# A helical minibinder for a Chlorobiaceae PqqD family protein

The target was a PqqD family protein from Chlorobiaceae, and the sequence used may represent a single domain.

Target sequence: MSYQRSPDALHAEVNGSLILMNVESLAYFEFNDVAKRIWDLLSDGVLSEERIIAILVGEYDVEPERCQTAVATFLKQALEKGFLVKA

Starting binder, 71 residues: MSEEEQKEELIELLISFIREARRRGGITKEIVREHLRELEEMAESGEVSAELIASMYNMFSELLEFVERAQ

A model of the two together, with the target as the first chain:
């Protein structure tokens, strides 16, 4: 499954935190460094969940299953709040 | 004021914007401009540093452009 940034999502960085807001639903959320990295990876377009996991495992030197769970959790949350769309 | 407290001020401003937009049934140019003005006032007063404000100011500026294109 592949993802891209929603055209309705705007972002800001405040004191190292990522803030996302969906202009249609008015949902907002504050995200940590991992979510910020995933958001940055999607700046150029579409990525699959597996590709995101592979990049993060290489960058963070973490156990792949733990990384997979964290990525899946973020992607589910971001879809529900309208920050990402399936591509 | 610490950077964390300054972040909390900026988040409260965003929450205020969301409440007003919901009350009015959507985002308007007037609400966006009012919150841009509030951010400018925070920077001028020194209450929140201009560096911390910059990204949120840019987000509201993009939002204003979005609203203007939809008209």
């Amino acid at each position: 499954m592949s993802y891209q940034r929603s055209p309705d999502a705007l972002h800001a960085e405040v004191n190292g935190s990522l803030i996302l807001m969906n202009v249609e639903s008015l949902a907002y959320f504050e995200f940590n460094d991992v979510a910020k990295r995933i958001w940055d990876l999607l700046s150029d377009g579409v990525l699959s969940e597996e590709r995101i996991i592979a990049i993060l495992v290489g960058e963070y030197d973490v156990e792949p299953e733990r990384c997979q769970t964290a990525v899946a959790t973020f992607l589910k949350q971001a879809l529900e709040k309208g920050f990402l769309v399936k591509a | 004021m610490s950077e964390e407290e300054q972040k909390e001020e900026l988040i409260e401003l965003l929450i205020s914007f969301i409440r007003e937009a919901r009350r009015r049934g959507g985002i308007t140019k007037e609400i966006v401009r009012e919150h841009l003005r509030e951010l400018e006032e925070m920077a001028e007063s020194g209450e929140v540093s201009a560096e911390l404000i910059a990204s949120m100011y840019n987000m509201f500026s993009e939002l204003l452009e979005f609203v203007e294109r939809a008209q």

The site consisted of β-strands and adjoining loops between target Pro7 and Glu30. The binder's first helix lay across target Val14, Ile19, Met21, Leu26 and Tyr28, while its third helix covered target Leu10 through Glu13 and reached Val23.

All structures and binding effects described here were computed, and none was measured experimentally. Each mutant was made from, and compared with, the baseline, meaning the best design up to that point. Mutations always refer to the binder.

## Helix 1 over Met21 and Tyr28

Phe17Ala removed a helix 1 aromatic ring that rested against target Met21. The mutation was predicted to destabilize the complex severely and was rejected. No reliable binding arrangement emerged. Methionine sulfur interacts favorably with aromatic rings, and alanine's methyl group was probably too small to replace that contact.

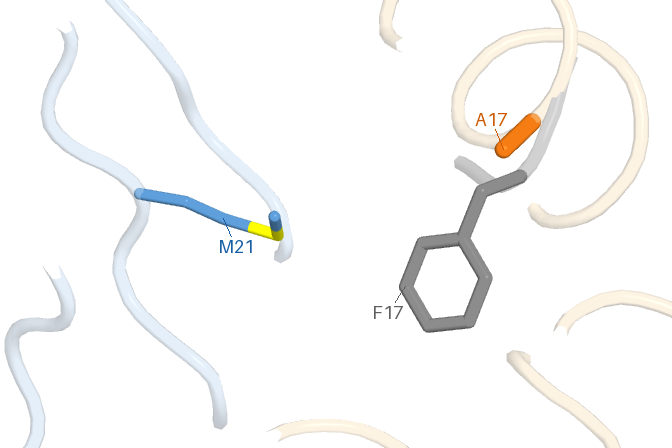
Phe17Ala beside target Met21, with the old side chain gray, the new one orange and target residues blue, as in all close-ups. In every panel, a dashed line is a polar contact in that particular model; the text follows the consensus of the predictions, so the two can differ.

Ile15Arg replaced a helix 1 residue that made nonpolar contact with target Tyr28. This mutant was predicted to stabilize the complex and became the baseline. Arginine still lay against the tyrosine and also formed a hydrogen bond with it. A long aliphatic stem with a polar tip plausibly suited a partner that offers both a ring and a hydroxyl.

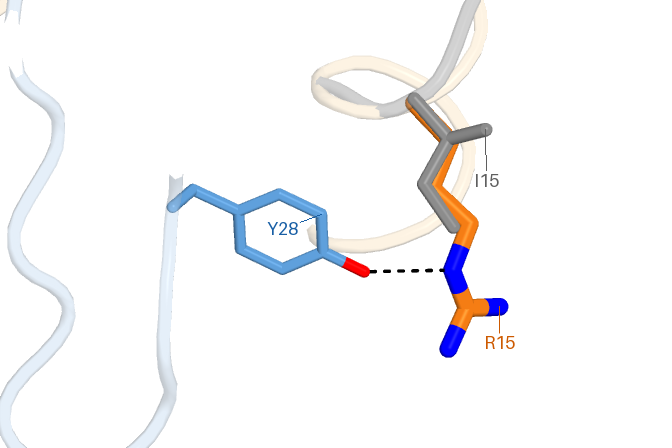
Ile15Arg beside target Tyr28.

## The rims near Val23 and Asn15

In helix 3, Leu63Val shortened a side chain that touched target Leu10 and Val23. The prediction was a more stable complex, and the mutation was kept. Valine contacted only target Leu10, which binder Glu62 now reached as well. The smaller residue may have let the helix settle more comfortably against that strand.

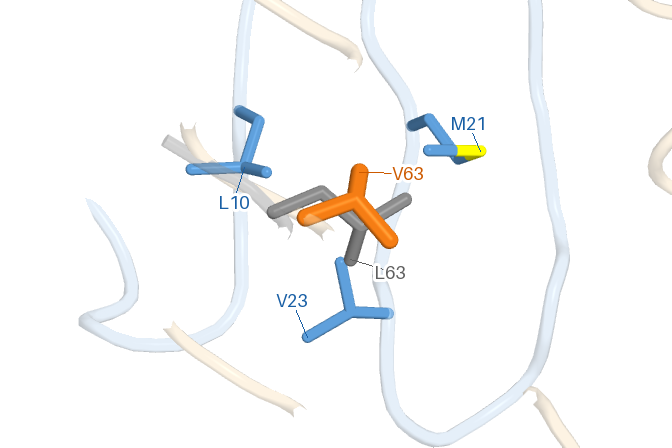
Leu63Val with target Leu10, Met21 and Val23.

Glu3Tyr put a ring near the start of helix 1, where glutamate only grazed target Asn15. It was predicted to destabilize the complex greatly and was dropped. Tyrosine made similarly marginal contact with that asparagine, so the contacts did not explain the loss.

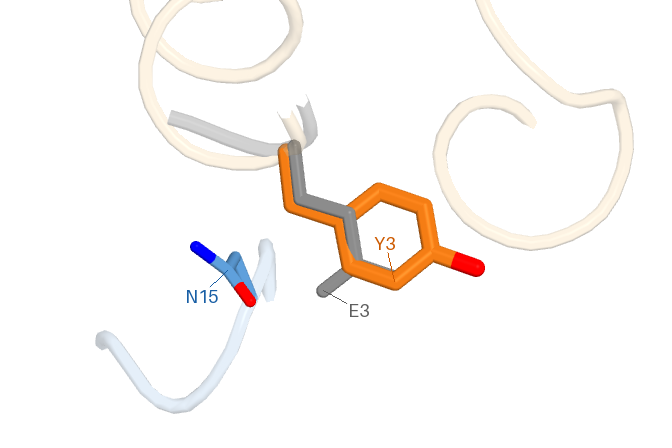
Glu3Tyr near target Asn15.

Phe66Arg exchanged a helix 3 ring that leaned on target Val23 for a positively charged side chain. Predicted to stabilize the complex, it joined Ile15Arg and Leu63Val in the baseline. Arginine gave up the valine contact and hydrogen-bonded to the backbone of target Pro7. Elsewhere, binder Leu10 met target Val14, and binder Val63 lost touch with target Leu10. A flexible hydrogen-bond donor may have suited this loop edge better than a hydrophobic ring.

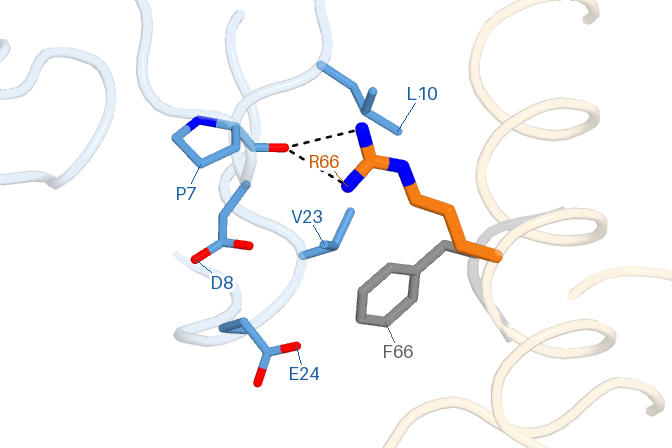
Phe66Arg with target Pro7, Asp8, Leu10, Val23 and Glu24.

Glu4Tyr altered another early helix 1 residue that just brushed target Asn15. Predicted stability was essentially unchanged, and the baseline stood. The tyrosine found no lasting partner on the target, suggesting that little was given up or gained.

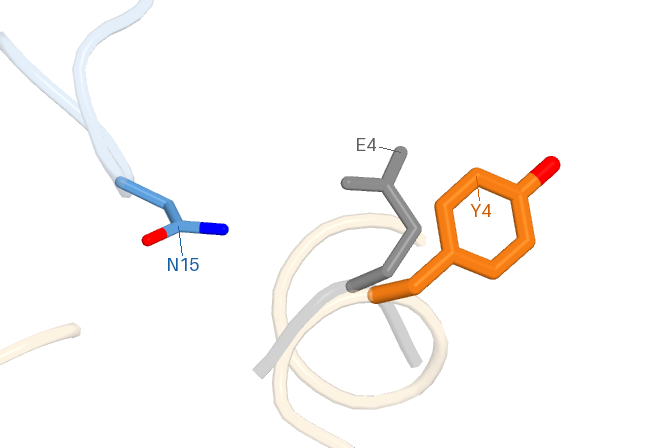
Glu4Tyr near target Asn15.

Glu3Gln removed the charge from the glutamate skimming target Asn15 while preserving its size. This was predicted to leave the complex about as stable as before, and it was not adopted. Glutamine remained at the fringe of the asparagine, and binder Leu10 lost its contact with target Val14. The negative charge appeared dispensable, so its removal was unlikely to account for the Glu3Tyr result.

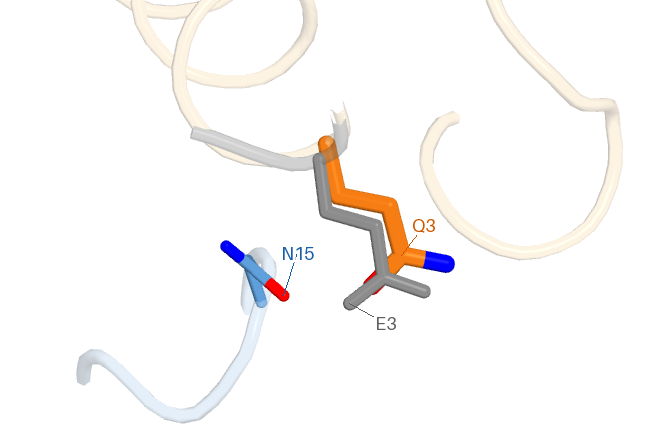
Glu3Gln near target Asn15.

## The strand surface

Phe17Asp placed a short acidic side chain where the ring met target Met21. A large destabilization was predicted, and phenylalanine stayed. As with alanine, the binder could not be placed on the target with confidence. Both replacements lacked a broad nonpolar surface, and aspartate probably added the cost of shielding a charge from water.

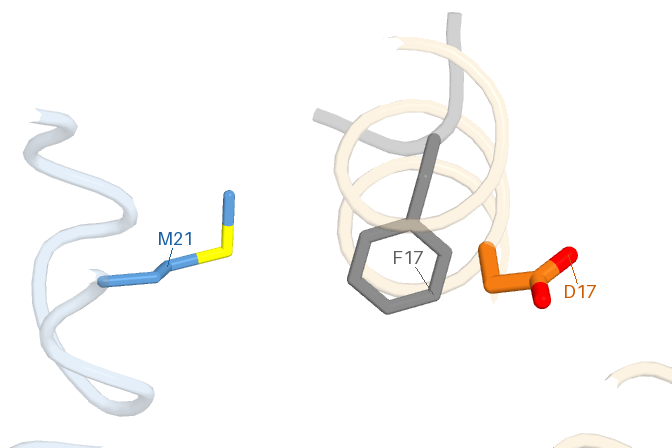
Phe17Asp beside target Met21.

Ile11Lys introduced a positive charge at a helix 1 position in contact with target Ile19. The mutant was predicted to destabilize the complex and was set aside. Lysine kept the Ile19 contact and formed a salt bridge with target Glu30, but binder Arg15 lost its hydrogen bond to target Tyr28 and binder Met59 separated from target Met21. The new ion pair apparently did not compensate for those losses and the removal of a branched hydrophobic residue.

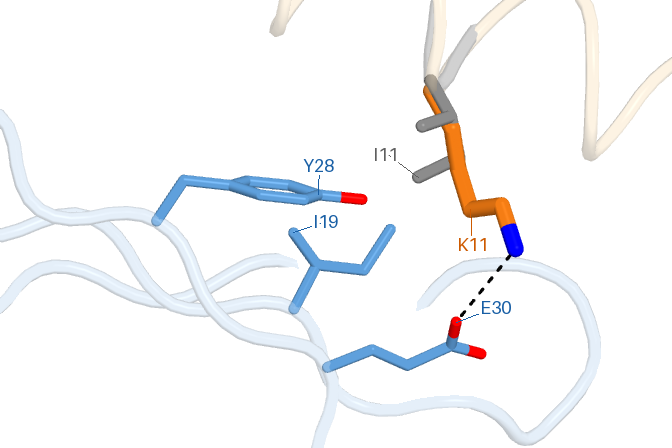
Ile11Lys with target Ile19, Tyr28 and Glu30.

Arg15Tyr replaced the arginine that both lay along target Tyr28 and hydrogen-bonded to it. The complex was predicted to be less stable, so arginine was retained. The two tyrosines touched without forming a hydrogen bond, and binder Met59 again parted from target Met21. Isoleucine had also offered contact alone, which suggested that the hydrogen bond contributed to arginine's advantage.

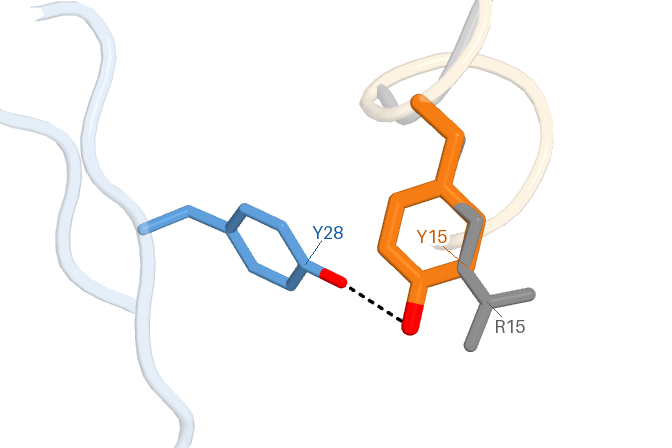
Arg15Tyr beside target Tyr28.

Ile18Val/Ser55Pro changed both contacting helices. In helix 1, Ile18 touched target Met21 and Tyr28. In helix 3, Ser55 sat against target Ala12 and Glu13 and hydrogen-bonded to the Glu13 backbone. Together the mutations were predicted to stabilize the complex, and both entered the baseline.

Val18 kept only the Tyr28 contact, while Pro55 covered the same two residues as serine without the hydrogen bond. Binder Ile11 reached target Glu30, and binder Glu4 and Glu8 also came near that like-charged residue. Binder Leu10 left target Val14, and binder Arg22 lost a hydrogen bond to the backbone of target Leu26. The binder may have shifted into a better overall fit, but the contacts gave no clear explanation, and neither mutation was tested alone.

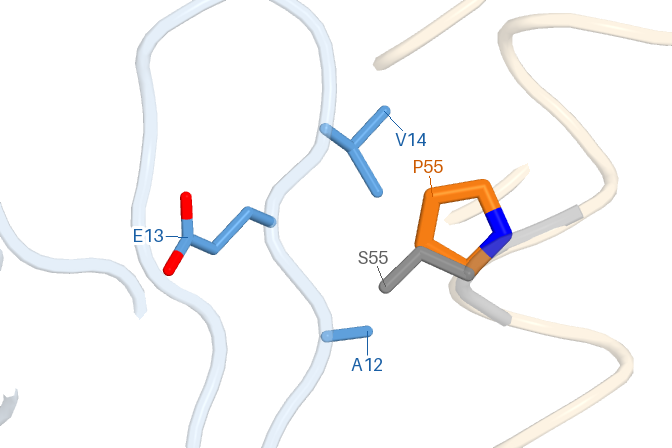
Ser55Pro with target Ala12, Glu13 and Val14.

## Helix 1 from Asn15 to Tyr28

Glu4Asn neutralized a residue that by then hydrogen-bonded to target Asn15 and lay close to target Glu30. No appreciable change in stability was predicted, and the baseline was unaltered. Asparagine made only glancing contact with target Asn15. Relief of charge repulsion may have offset the missing hydrogen bond, or both may have mattered little.

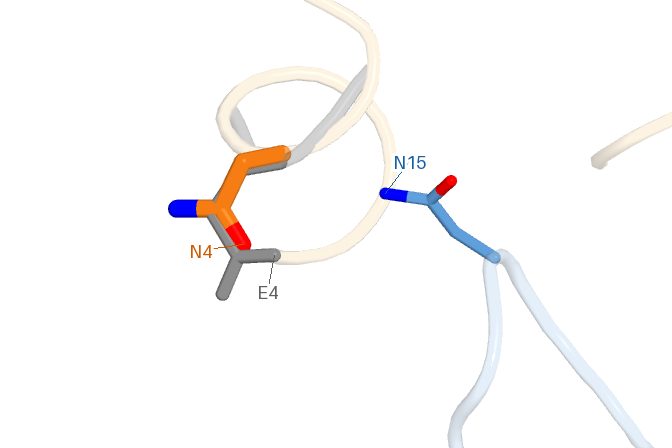
Glu4Asn near target Asn15.

Leu14Met substituted a longer, unbranched side chain for the helix 1 leucine against target Tyr28. Although chemically conservative, it was predicted to destabilize the complex sharply and was discarded. Methionine touched target Met21 as well as Tyr28, while binder Glu4, Glu8 and Ile11 all drew away from target Glu30. The extra reach may have disturbed the seating of the helix, despite adding a contact.

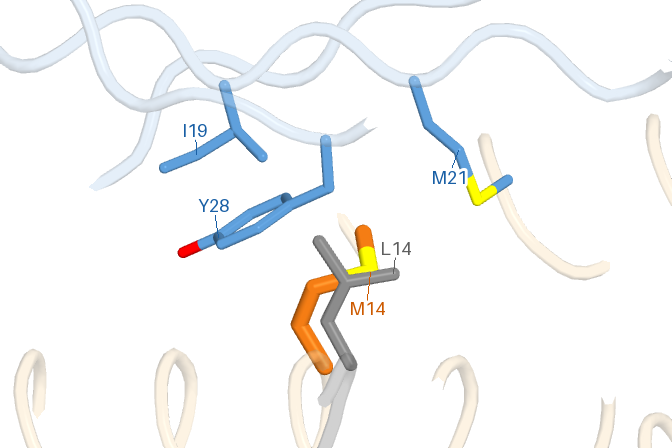
Leu14Met with target Ile19, Met21 and Tyr28.

Lys7Met/Pro55Trp altered a residue in each contacting helix. Lys7 lay against target Val14 and Asn15, hydrogen-bonded to Ser17 and formed a salt bridge with Glu30, while Pro55 covered target Ala12 and Glu13. The pair was predicted to be strongly destabilizing and was not kept. The model gave no dependable arrangement of the two proteins. Methionine could not reproduce lysine's polar interactions, and tryptophan may have been too large for a spot previously held by serine and proline, but their effects could not be separated.

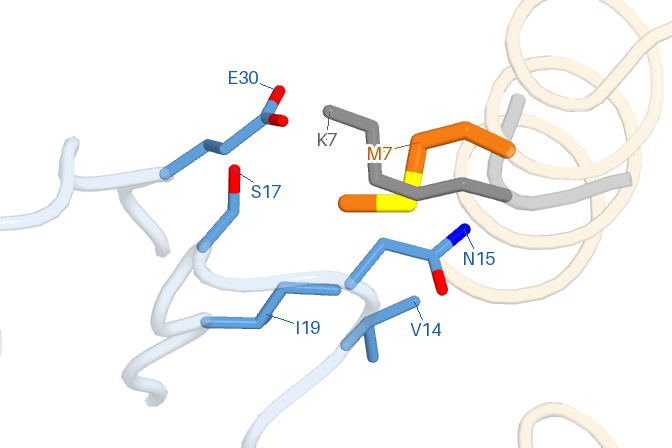
Lys7Met with target Val14, Asn15, Ser17, Ile19 and Glu30.

Glu8Ile removed a helix 1 negative charge lying near target Glu30. The mutation was predicted to be roughly neutral for the complex and was not carried forward. Isoleucine had no consistent contact with the target, and binder Arg15 lost its hydrogen bond to target Tyr28. Any benefit from reduced repulsion was presumably small or canceled by that loss.

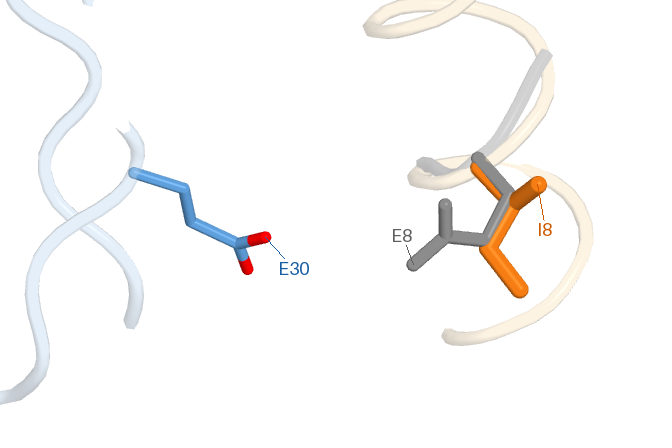
Glu8Ile near target Glu30.

## Both helices around Met21

Met59Phe placed a rigid ring in helix 3, where methionine contacted target Leu10, His11, Ala12 and Met21. The predicted complex was much less stable, and methionine remained. Phenylalanine touched the same residues, and binder Val63 regained target Leu10, but binder Glu4, Glu8 and Ile11 moved away from target Glu30. The ring may have been accommodated only by displacing the binder, whereas methionine could bend to follow the surface.

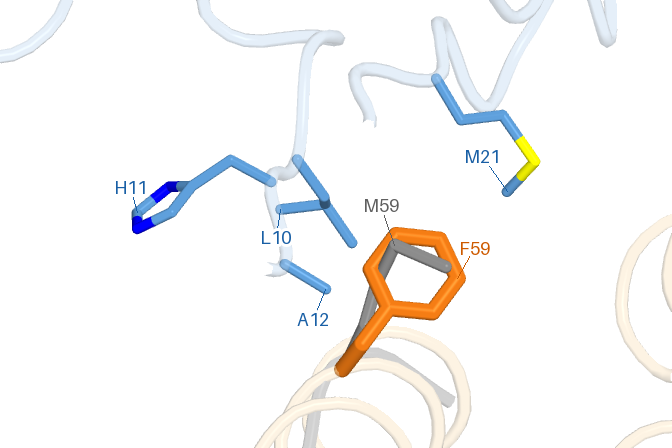
Met59Phe with target Leu10, His11, Ala12 and Met21.

Glu3Met/Met59Arg changed the same methionine along with Glu3, which in this baseline shared a backbone hydrogen bond with target Asn15. This combination was predicted to destabilize the complex heavily and was rejected. Its position on the target was left uncertain. A charge in methionine's largely nonpolar surroundings was a plausible cause, although Glu3Tyr had shown that position 3 could also be sensitive.

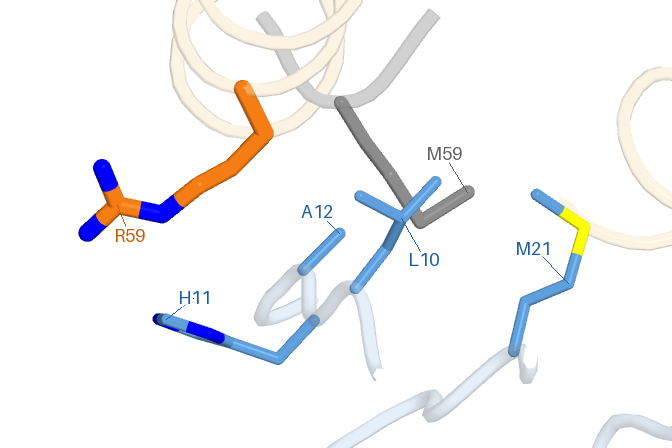
Met59Arg with target Leu10, His11, Ala12 and Met21.

Leu14Phe/Phe17Ala in effect moved an aromatic ring one turn along helix 1, replacing the leucine on target Tyr28 and the phenylalanine on target Met21. Predicted stability fell steeply, and the baseline held.

Phe14 reached target Ile19, Met21 and Tyr28, while Ala17 made no sustained contact. Binder Arg15 gained a salt bridge to target Glu30 as binder Lys7 lost its own, and binder Glu4 and Glu8 withdrew from that residue. Binder Leu10 and Arg22 recovered their interactions with target Val14 and the Leu26 backbone. The relocated ring apparently could not stand in for Phe17. Since Phe17Ala alone had already fared poorly, the effect of Leu14Phe remained unclear.

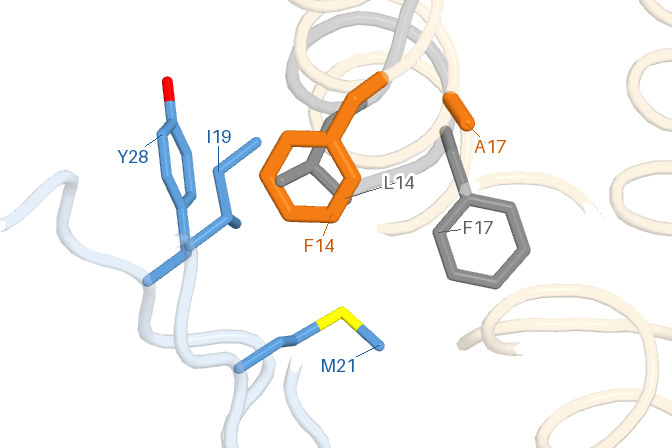
Leu14Phe/Phe17Ala with target Ile19, Met21 and Tyr28.

Leu14Tyr/Ala21Gly enlarged the residue against target Tyr28 and removed the helix 1 methyl group that touched target Leu26. The mutant was predicted to destabilize the complex profoundly and was not adopted. No trustworthy bound structure was obtained. Tyrosine may have crowded the interface, while glycine would lose a nonpolar contact and tends to weaken helices. Either or both could have been responsible.

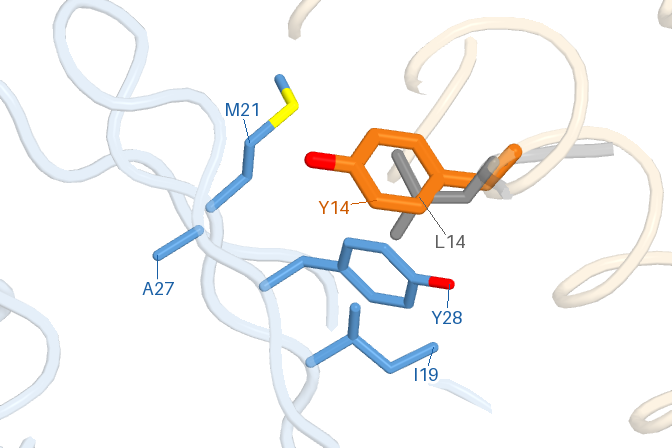
Leu14Tyr, with the mutant overlaid on the earlier design's pose, beside target Ile19, Met21, Ala27 and Tyr28.

## The resulting design

The best design was Ile15Arg/Ile18Val/Ser55Pro/Leu63Val/Phe66Arg. It was predicted to form a far more stable complex than the starting binder, and its interface was modelled with confidence.

Final sequence: MSEEEQKEELIELLRSFVREARRRGGITKEIVREHLRELEEMAESGEVSAELIAPMYNMFSEVLERVERAQ

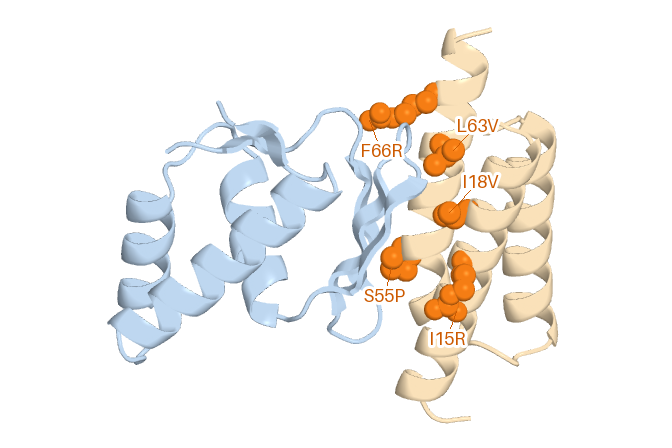
The whole final complex, with the target pale blue, the binder pale orange and side chains that differ from the start shown as orange spheres.

## What the target wants from a binder

The predictions favored a closely fitted hydrophobic center: an aromatic ring at binder position 17 against target Met21, leucine at 14 against target Tyr28, isoleucine at 11 against target Ile19, and flexible methionine at 59 over target Leu10, His11, Ala12 and Met21. Compact residues were favored nearby, with valine at 63 and, tested only as a pair, valine at 18 and proline at 55.

Around this center, the predictions favored long, basic side chains. Binder Arg15 hydrogen-bonded to target Tyr28, and binder Arg66 to the backbone of target Pro7. Binder Lys7 linked target Ser17 and Glu30, although its contribution was never isolated. Positions 4 and 8 tolerated the substitutions tried, and removing their negative charge brought no predicted gain.

The changes to avoid, according to the predictions, were loss of the ring at 17, longer or bulkier residues at 14 and 59, positive charge at 11, and tyrosine at 3 or 15. An added contact or salt bridge did not by itself signal better predicted binding when the rest of the interface shifted with it.